# Designing a nanobody against a STAS-like domain

The target is a STAS-like domain-containing protein from Bacteroidales.

Target sequence: MVFTIATDYSIVTGLRHCDVSECSGEDFYHKKLNQAFAEAYQEKDKLTLVLDGVLGGYTPSFLDEAIGNLVYDFGLKTVKQYLEIVSRRESQWLVLINERTYPTWEERRKNGNKPMVTDNHPAWYRLTDEGLVCKVWLQK

Starting nanobody, numbered sequentially along the chain: QVQLQESGGGLVQPGGSLRLSCAASGSISGYSFLGWYRQPPGKQREWVATIIDQDKIVYADSVKGRFAISRDNAKNTVYLQMNDLKPEDTAVYYCNAAGWDSRSWGQGTQVTVSS

Backbone model:
């Protein structure tokens, strides 16, 4: 499965949270990334997330929030098994994700340090001991 | 937030060297991403090199082994040493500083490599 942020979500991306920008990392996670990853997980396929093509590039917080929430809801082992991130024009984003986002958010997940939600979102998937569960896990 | 000003561009022959400087209006020690981009004539802006978290350096494949990025926190300056320059390196070079929720761009400095 291939998801290209620039074409399948937005050619311009914003900041970390919905309360400070449009097309935020929080918005992207809840509108697109969670569902796409959950589908790949259920089908035992890989989600290829393409970062190239966004005008002006990213703020680090956009990527950190989106990928971080994925680690929180599914766990790092599962994310690494089912997610491939492609950034051919800007390999710096791979360094951010692998060396900061992944370890920081896995620690956050293990400690129960919930993500912040700054908007109300429809139900989203989380991998639990009982399997994949879709509900509203957090409210604004 | 921080204002950035590039300098050191110019005209150089193929195989030559230039050193670009990017002076910041304030401290750069708090920015997780300090880097260089370039815009060749008639093309989109492309990433060149970045220093992440003070000491992690990543280069675009097209410049690896020829370019070296560095920083001087005391002078609030980022540098790009460009060696073995090629005509395809001709571009306006932009400095970029990114924190978590902010990005600043310089005005650019022209580098021309004439064959």

All structures and effects on binding described here come from computation, not from measurement.

## Trial 1: T50Y + Y59R

What do T50Y + Y59R do in CDR2? They are predicted to weaken binding greatly against the reference, which is the best design so far and initially the starting nanobody. Thr50 hydrogen-bonds to the target's Gln92, while Tyr59 only grazes target Ser91. The variant cannot be placed reliably, perhaps because a tyrosine ring is too bulky beside Gln92.

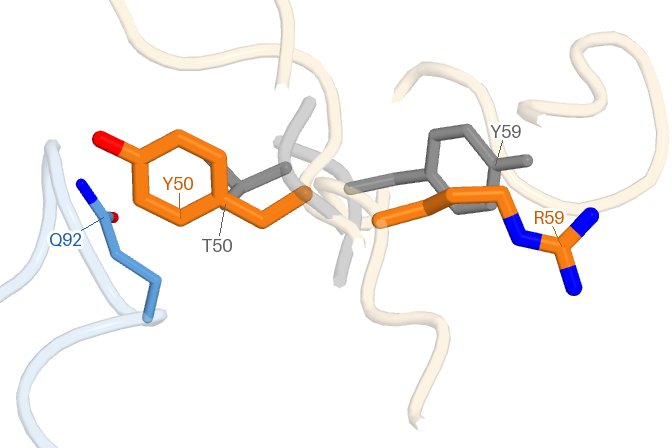
T50Y + Y59R near Gln92, with old side chains gray, new ones orange and target residues blue. In every panel, a dashed line is a polar contact in that particular model; the text goes by what most predictions agree on, which may be fewer bonds.

## Trial 2: T50A + I52P

How does CDR2 take T50A + I52P? The variant is expected to be a much weaker binder, and its position is uncertain. Alanine lacks the hydroxyl for bonding to target Gln92, and proline may distort the backbone where Ile52 meets target Val95. Either could be responsible.

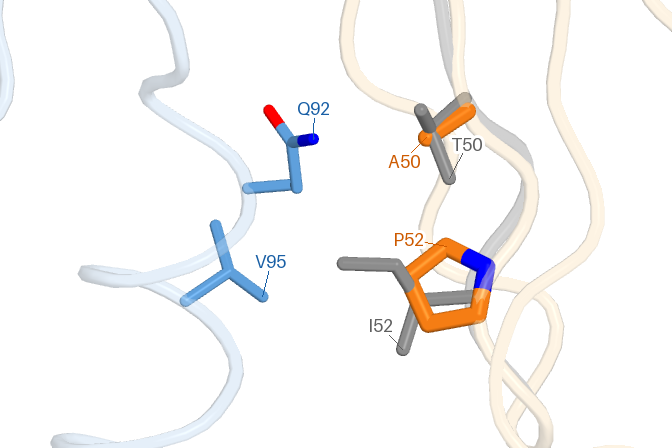
I52P + T50A beside target Gln92 and Val95.

## Trial 3: D53R + R103K

Can D53R in CDR2 be combined with R103K in CDR3? The pair is predicted to be severely damaging, leaving no dependable model of the complex. Asp53 forms a salt bridge with target Arg100, so arginine here plausibly turns attraction into repulsion. Lysine also replaces Arg103, which hydrogen-bonds to the target backbone at Gly56 and Tyr58.

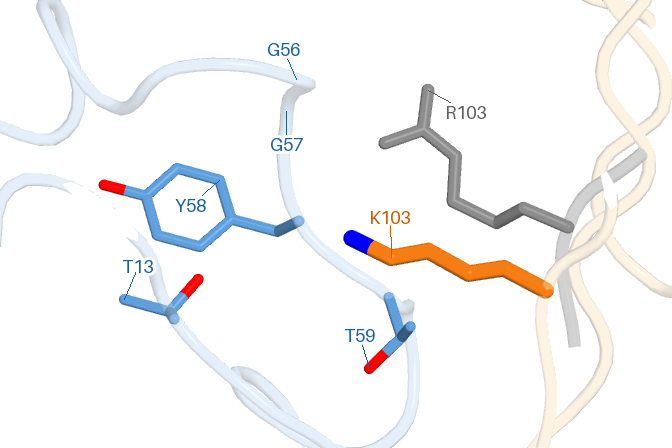
R103K near target Gly56, Tyr58 and Thr59.

## Trial 4: Y59P + D101L

What follows from Y59P in CDR2 with D101L in CDR3? This design is predicted to bind more weakly. Proline brushes target Ser91 much as tyrosine does. Leucine, however, cannot make Asp101's hydrogen bond to target Ser61 and only skims target Leu15. The binder's Trp100 also loses its backbone-to-backbone bond with Ser61, suggesting that Asp101 helps position the loop.

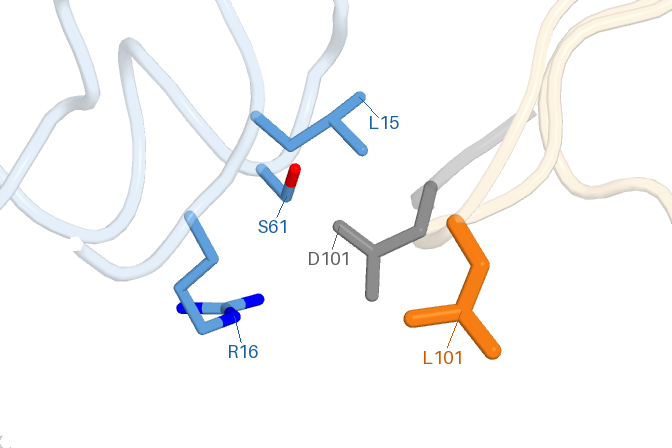
D101L near target Leu15, Arg16 and Ser61.

## Trial 5: A98V + D101S

How does CDR3 fare with A98V + D101S? The substitutions are predicted to weaken binding. Valine keeps alanine's contact with target Pro60, but serine, though polar, does not reproduce Asp101's bond to target Ser61. Trp100 again loses its backbone-to-backbone bond there, and the binder's Ser32 loses a hydrogen bond to target Arg100. A new bond from framework Trp47 to target Gln92 apparently cannot compensate.

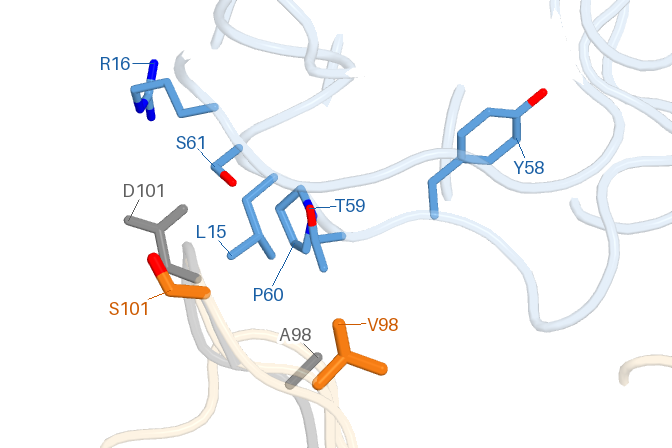
D101S + A98V near target Pro60 and Ser61.

## Trial 6: I52N + D101G

And I52N + D101G, in CDR2 and CDR3? The result is expected to be a far weaker binder, with no trustworthy placement. Asparagine brings a polar amide to the hydrophobic contact with target Val95, while glycine removes the side chain that bonds to target Ser61. Both may contribute.

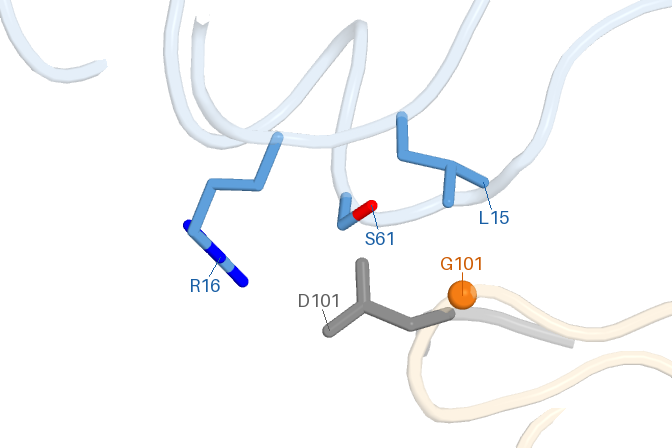
D101G near target Leu15, Arg16 and Ser61, with the variant laid onto the reference's pose.

## Trial 7: S32Y + F33R

What happens in CDR1 with S32Y + F33R? They are predicted to be highly damaging, and the binding arrangement becomes unclear. Phe33 lies against the target's Pro60, Trp93 and Leu96, a hydrophobic patch that probably suits a charge poorly. Tyrosine may also crowd the spot where Ser32 bonds to target Arg100.

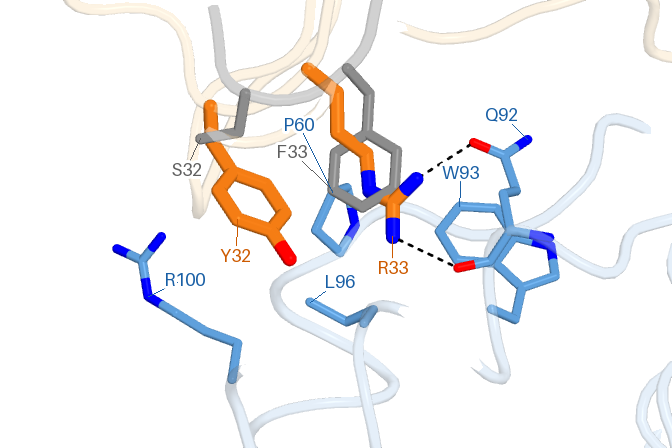
F33R + S32Y near target Pro60, Trp93, Leu96 and Arg100.

## Trial 8: G99Y + R103N

Where do G99Y + R103N in CDR3 lead? The variant is predicted to bind more weakly. Gly99 grazes target Pro60, whereas tyrosine finds no lasting partner. Asn103 still touches target Thr59 but lacks arginine's bonds to the Gly56 and Tyr58 backbone, although the binder's Asp101 gains one to the backbone of target Arg16. The cost could come from those lost bonds or from giving up glycine's flexibility.

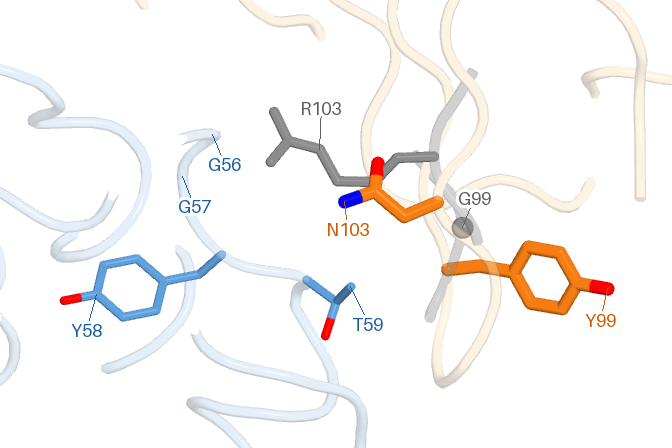
R103N + G99Y near target Gly56, Tyr58 and Thr59.

## Trial 9: V58Y + D101L

What about V58Y in CDR2 alongside D101L? This is predicted to weaken binding sharply, and no reliable complex emerges. Val58 rests against target Val95, and Asp101 bonds to target Ser61. Since D101L still allowed a modelled interface in trial 4, the large ring at binder position 58 may add a clash.

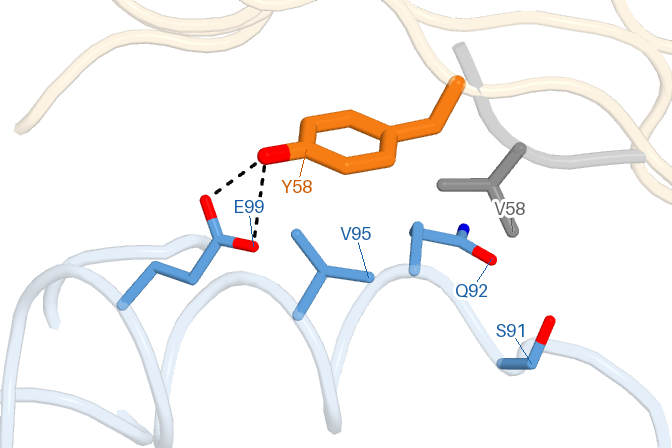
V58Y near target Ser91, Gln92, Val95 and Glu99.

## Trial 10: F33M + A98Q

What do F33M in CDR1 and A98Q in CDR3 bring? Together they are predicted to strengthen binding, and this design becomes the reference. Methionine keeps phenylalanine's contacts with target Pro60 and Trp93 and trades Leu96 for Gln92. Glutamine, like alanine, lies against Pro60.

The binder's Ile52 now reaches target Leu96 and its Val58 reaches Gln92, while hydrogen bonds from Ser32 to Arg100, Thr50 to Gln92 and Arg103 to Tyr58 disappear. Closer packing around a flexible methionine may outweigh those losses, but neither substitution can be credited alone.

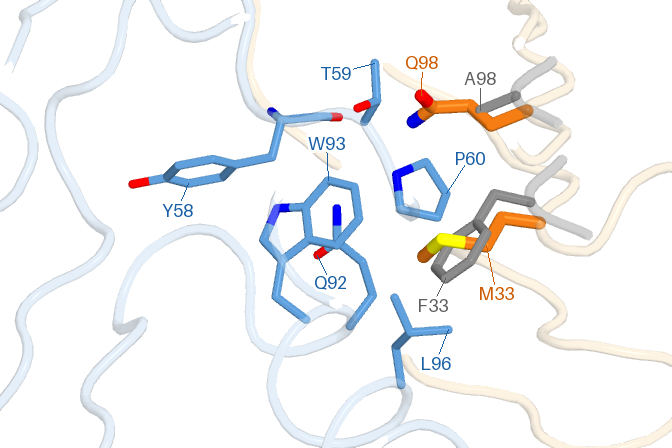
F33M + A98Q near target Pro60, Gln92, Trp93 and Leu96.

## Trial 11: I52V + I57L

Do the conservative CDR2 substitutions I52V + I57L matter? The design is predicted to bind more tightly, so both are carried into the new reference. Val52 retains isoleucine's contacts with target Val95 and Leu96 but not Gln92, and binder position 57 has no persistent contact before or after. The binder's Lys56 gains contact with Val95, while its Met33 leaves Pro60. These small shifts do not clearly explain the gain.

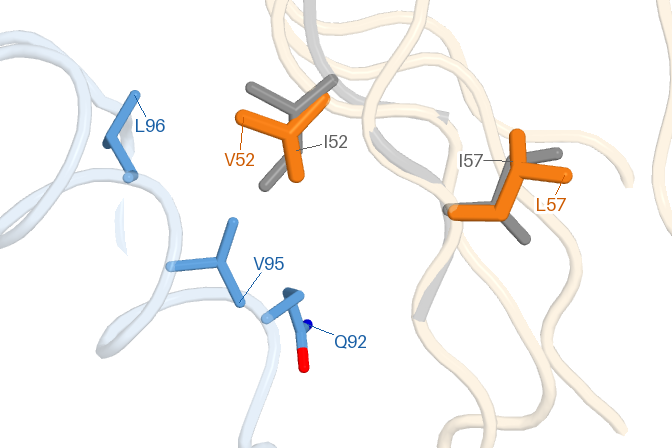
I52V + I57L near target Gln92, Val95 and Leu96.

## Trial 12: S32A + K56E

How do S32A in CDR1 and K56E in CDR2 compare? They are predicted to be tolerated, with about the same binding, and the reference stays. Alanine settles against target Pro60, which serine only brushes. Glutamate keeps lysine's contacts with target Val95 and Glu99, despite sharing Glu99's charge. Packing may matter more than charge here, or the two effects may cancel.

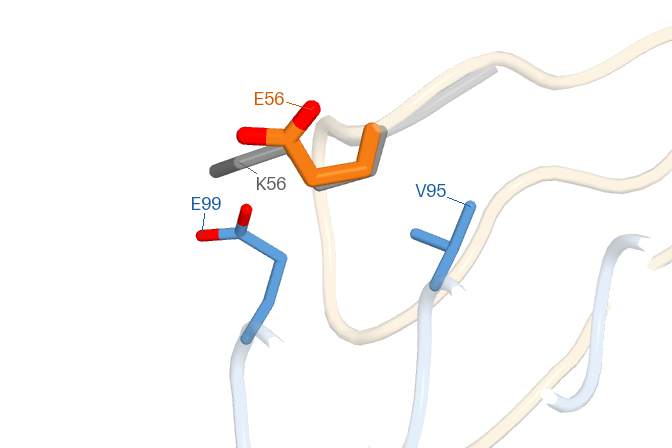
K56E beside target Val95 and Glu99.

## Trial 13: V58L + D101I

What is the effect of V58L + D101I? The variant is expected to be a much weaker binder and cannot be positioned with confidence. Val58 now sits against target Ser91, Gln92 and Val95, where leucine may be too long. Isoleucine also cannot supply Asp101's bond to target Ser61.

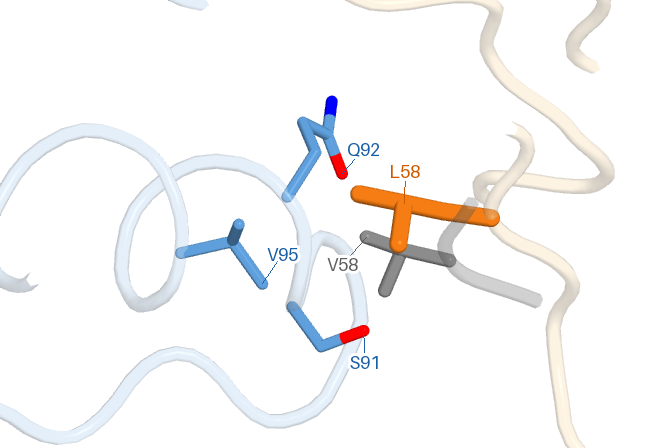
V58L near target Ser91, Gln92 and Val95.

## Trial 14: T50Y + Q98L

How does the reference respond to T50Y + Q98L? The pair is predicted to be very damaging, with the complex left undefined. The substitutions replace Thr50 against target Gln92 and Gln98 against target Pro60. As in trial 1, tyrosine may overfill the space beside Gln92.

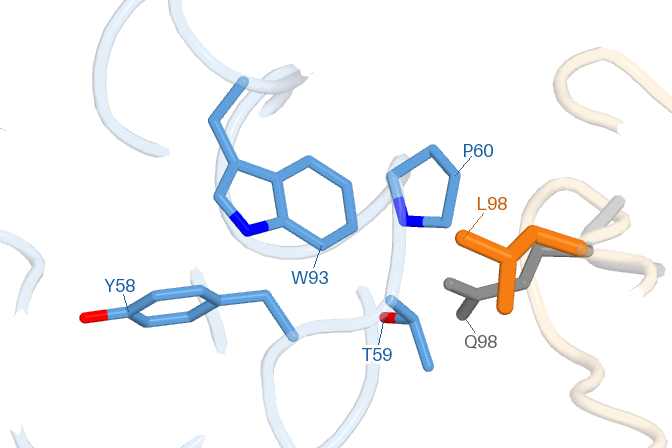
Q98L near target Tyr58, Thr59, Pro60 and Trp93.

## Trial 15: Y59F + Q98L

What if Q98L is paired with Y59F? Binding is predicted to be essentially unchanged, and the reference is kept. Phe59 grazes target Ser91 as tyrosine does, and Leu98 adds target Trp93 to the Pro60 contact. The binder's Met33, Tyr37 and Asp101 gain contacts with target Pro60, Glu90 and Leu15 respectively, without evident benefit. That leucine fits here points to T50Y as the main problem in trial 14.

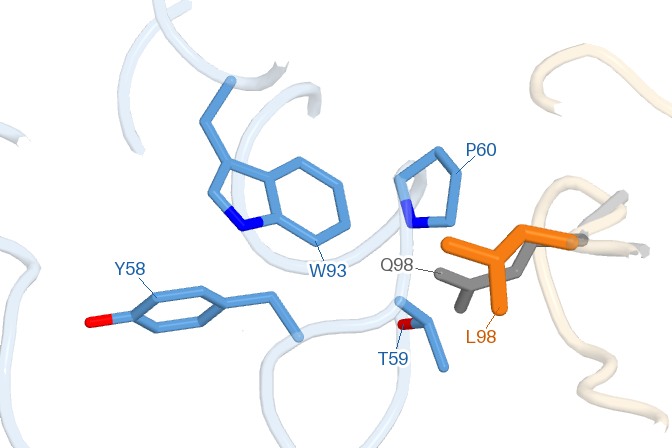
Q98L beside target Pro60 and Trp93.

## Trial 16: S32L + R103Q

What comes of S32L in CDR1 with R103Q in CDR3? The combination is predicted to be advantageous and becomes the reference. Where serine only skims target Pro60 and Arg100, leucine nestles against Pro60 and Leu96. Gln103 gives up arginine's bond to the target Gly56 backbone and makes no stable contact, while the binder's Gln98 gains a bond to the target Tyr58 backbone. The added hydrophobic packing plausibly helps, though it is not tested alone.

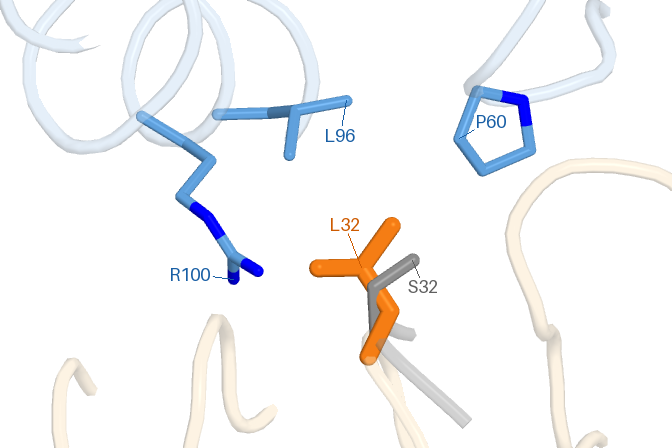
S32L near target Pro60, Leu96 and Arg100.

## The resulting design

The best design overall carries S32L + F33M + I52V + I57L + A98Q + R103Q. It is predicted to bind far more tightly than the starting nanobody, with a confidently modelled interface.

Final sequence: QVQLQESGGGLVQPGGSLRLSCAASGSISGYLMLGWYRQPPGKQREWVATIVDQDKLVYADSVKGRFAISRDNAKNTVYLQMNDLKPEDTAVYYCNAQGWDSQSWGQGTQVTVSS

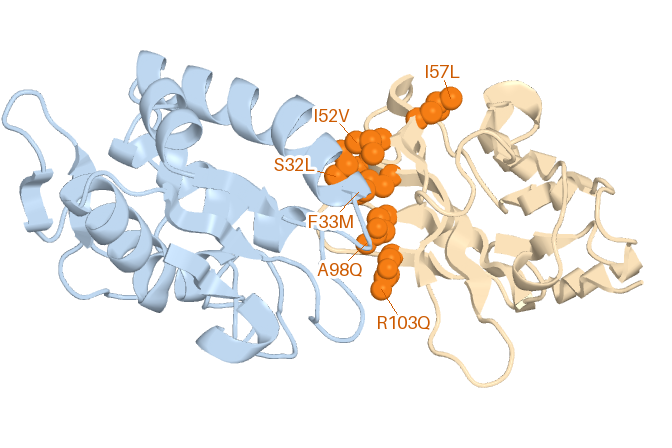
The final complex, with the target pale blue, the binder pale orange and side chains that differ from the start as orange spheres.

## What this target wants from a binder

The predictions favor medium-sized hydrophobic side chains over the target's Pro60, Trp93, Val95 and Leu96, supplied by the binder's Leu32, Met33, Val52 and Val58. Glutamine or leucine suits binder position 98 beside Pro60. Around target Gln92, they favor a compact Thr50, accompanied by framework Tyr37 and Trp47, which are never varied.

The favored polar anchors are binder Asp53, paired with target Arg100, and Asp101, bonded to target Ser61. The binder's Trp100, also never varied, bonds to Ser61 through its backbone and contacts target Pro60, Asp64 and Arg100. Positive charge at binder positions 56 and 103 appears dispensable.

The predictions argue against tyrosine at binder position 50, larger residues at 58, proline or asparagine at 52, arginine at 33 or 53, and replacing Asp101. Because every trial pairs two substitutions, these preferences remain inferences.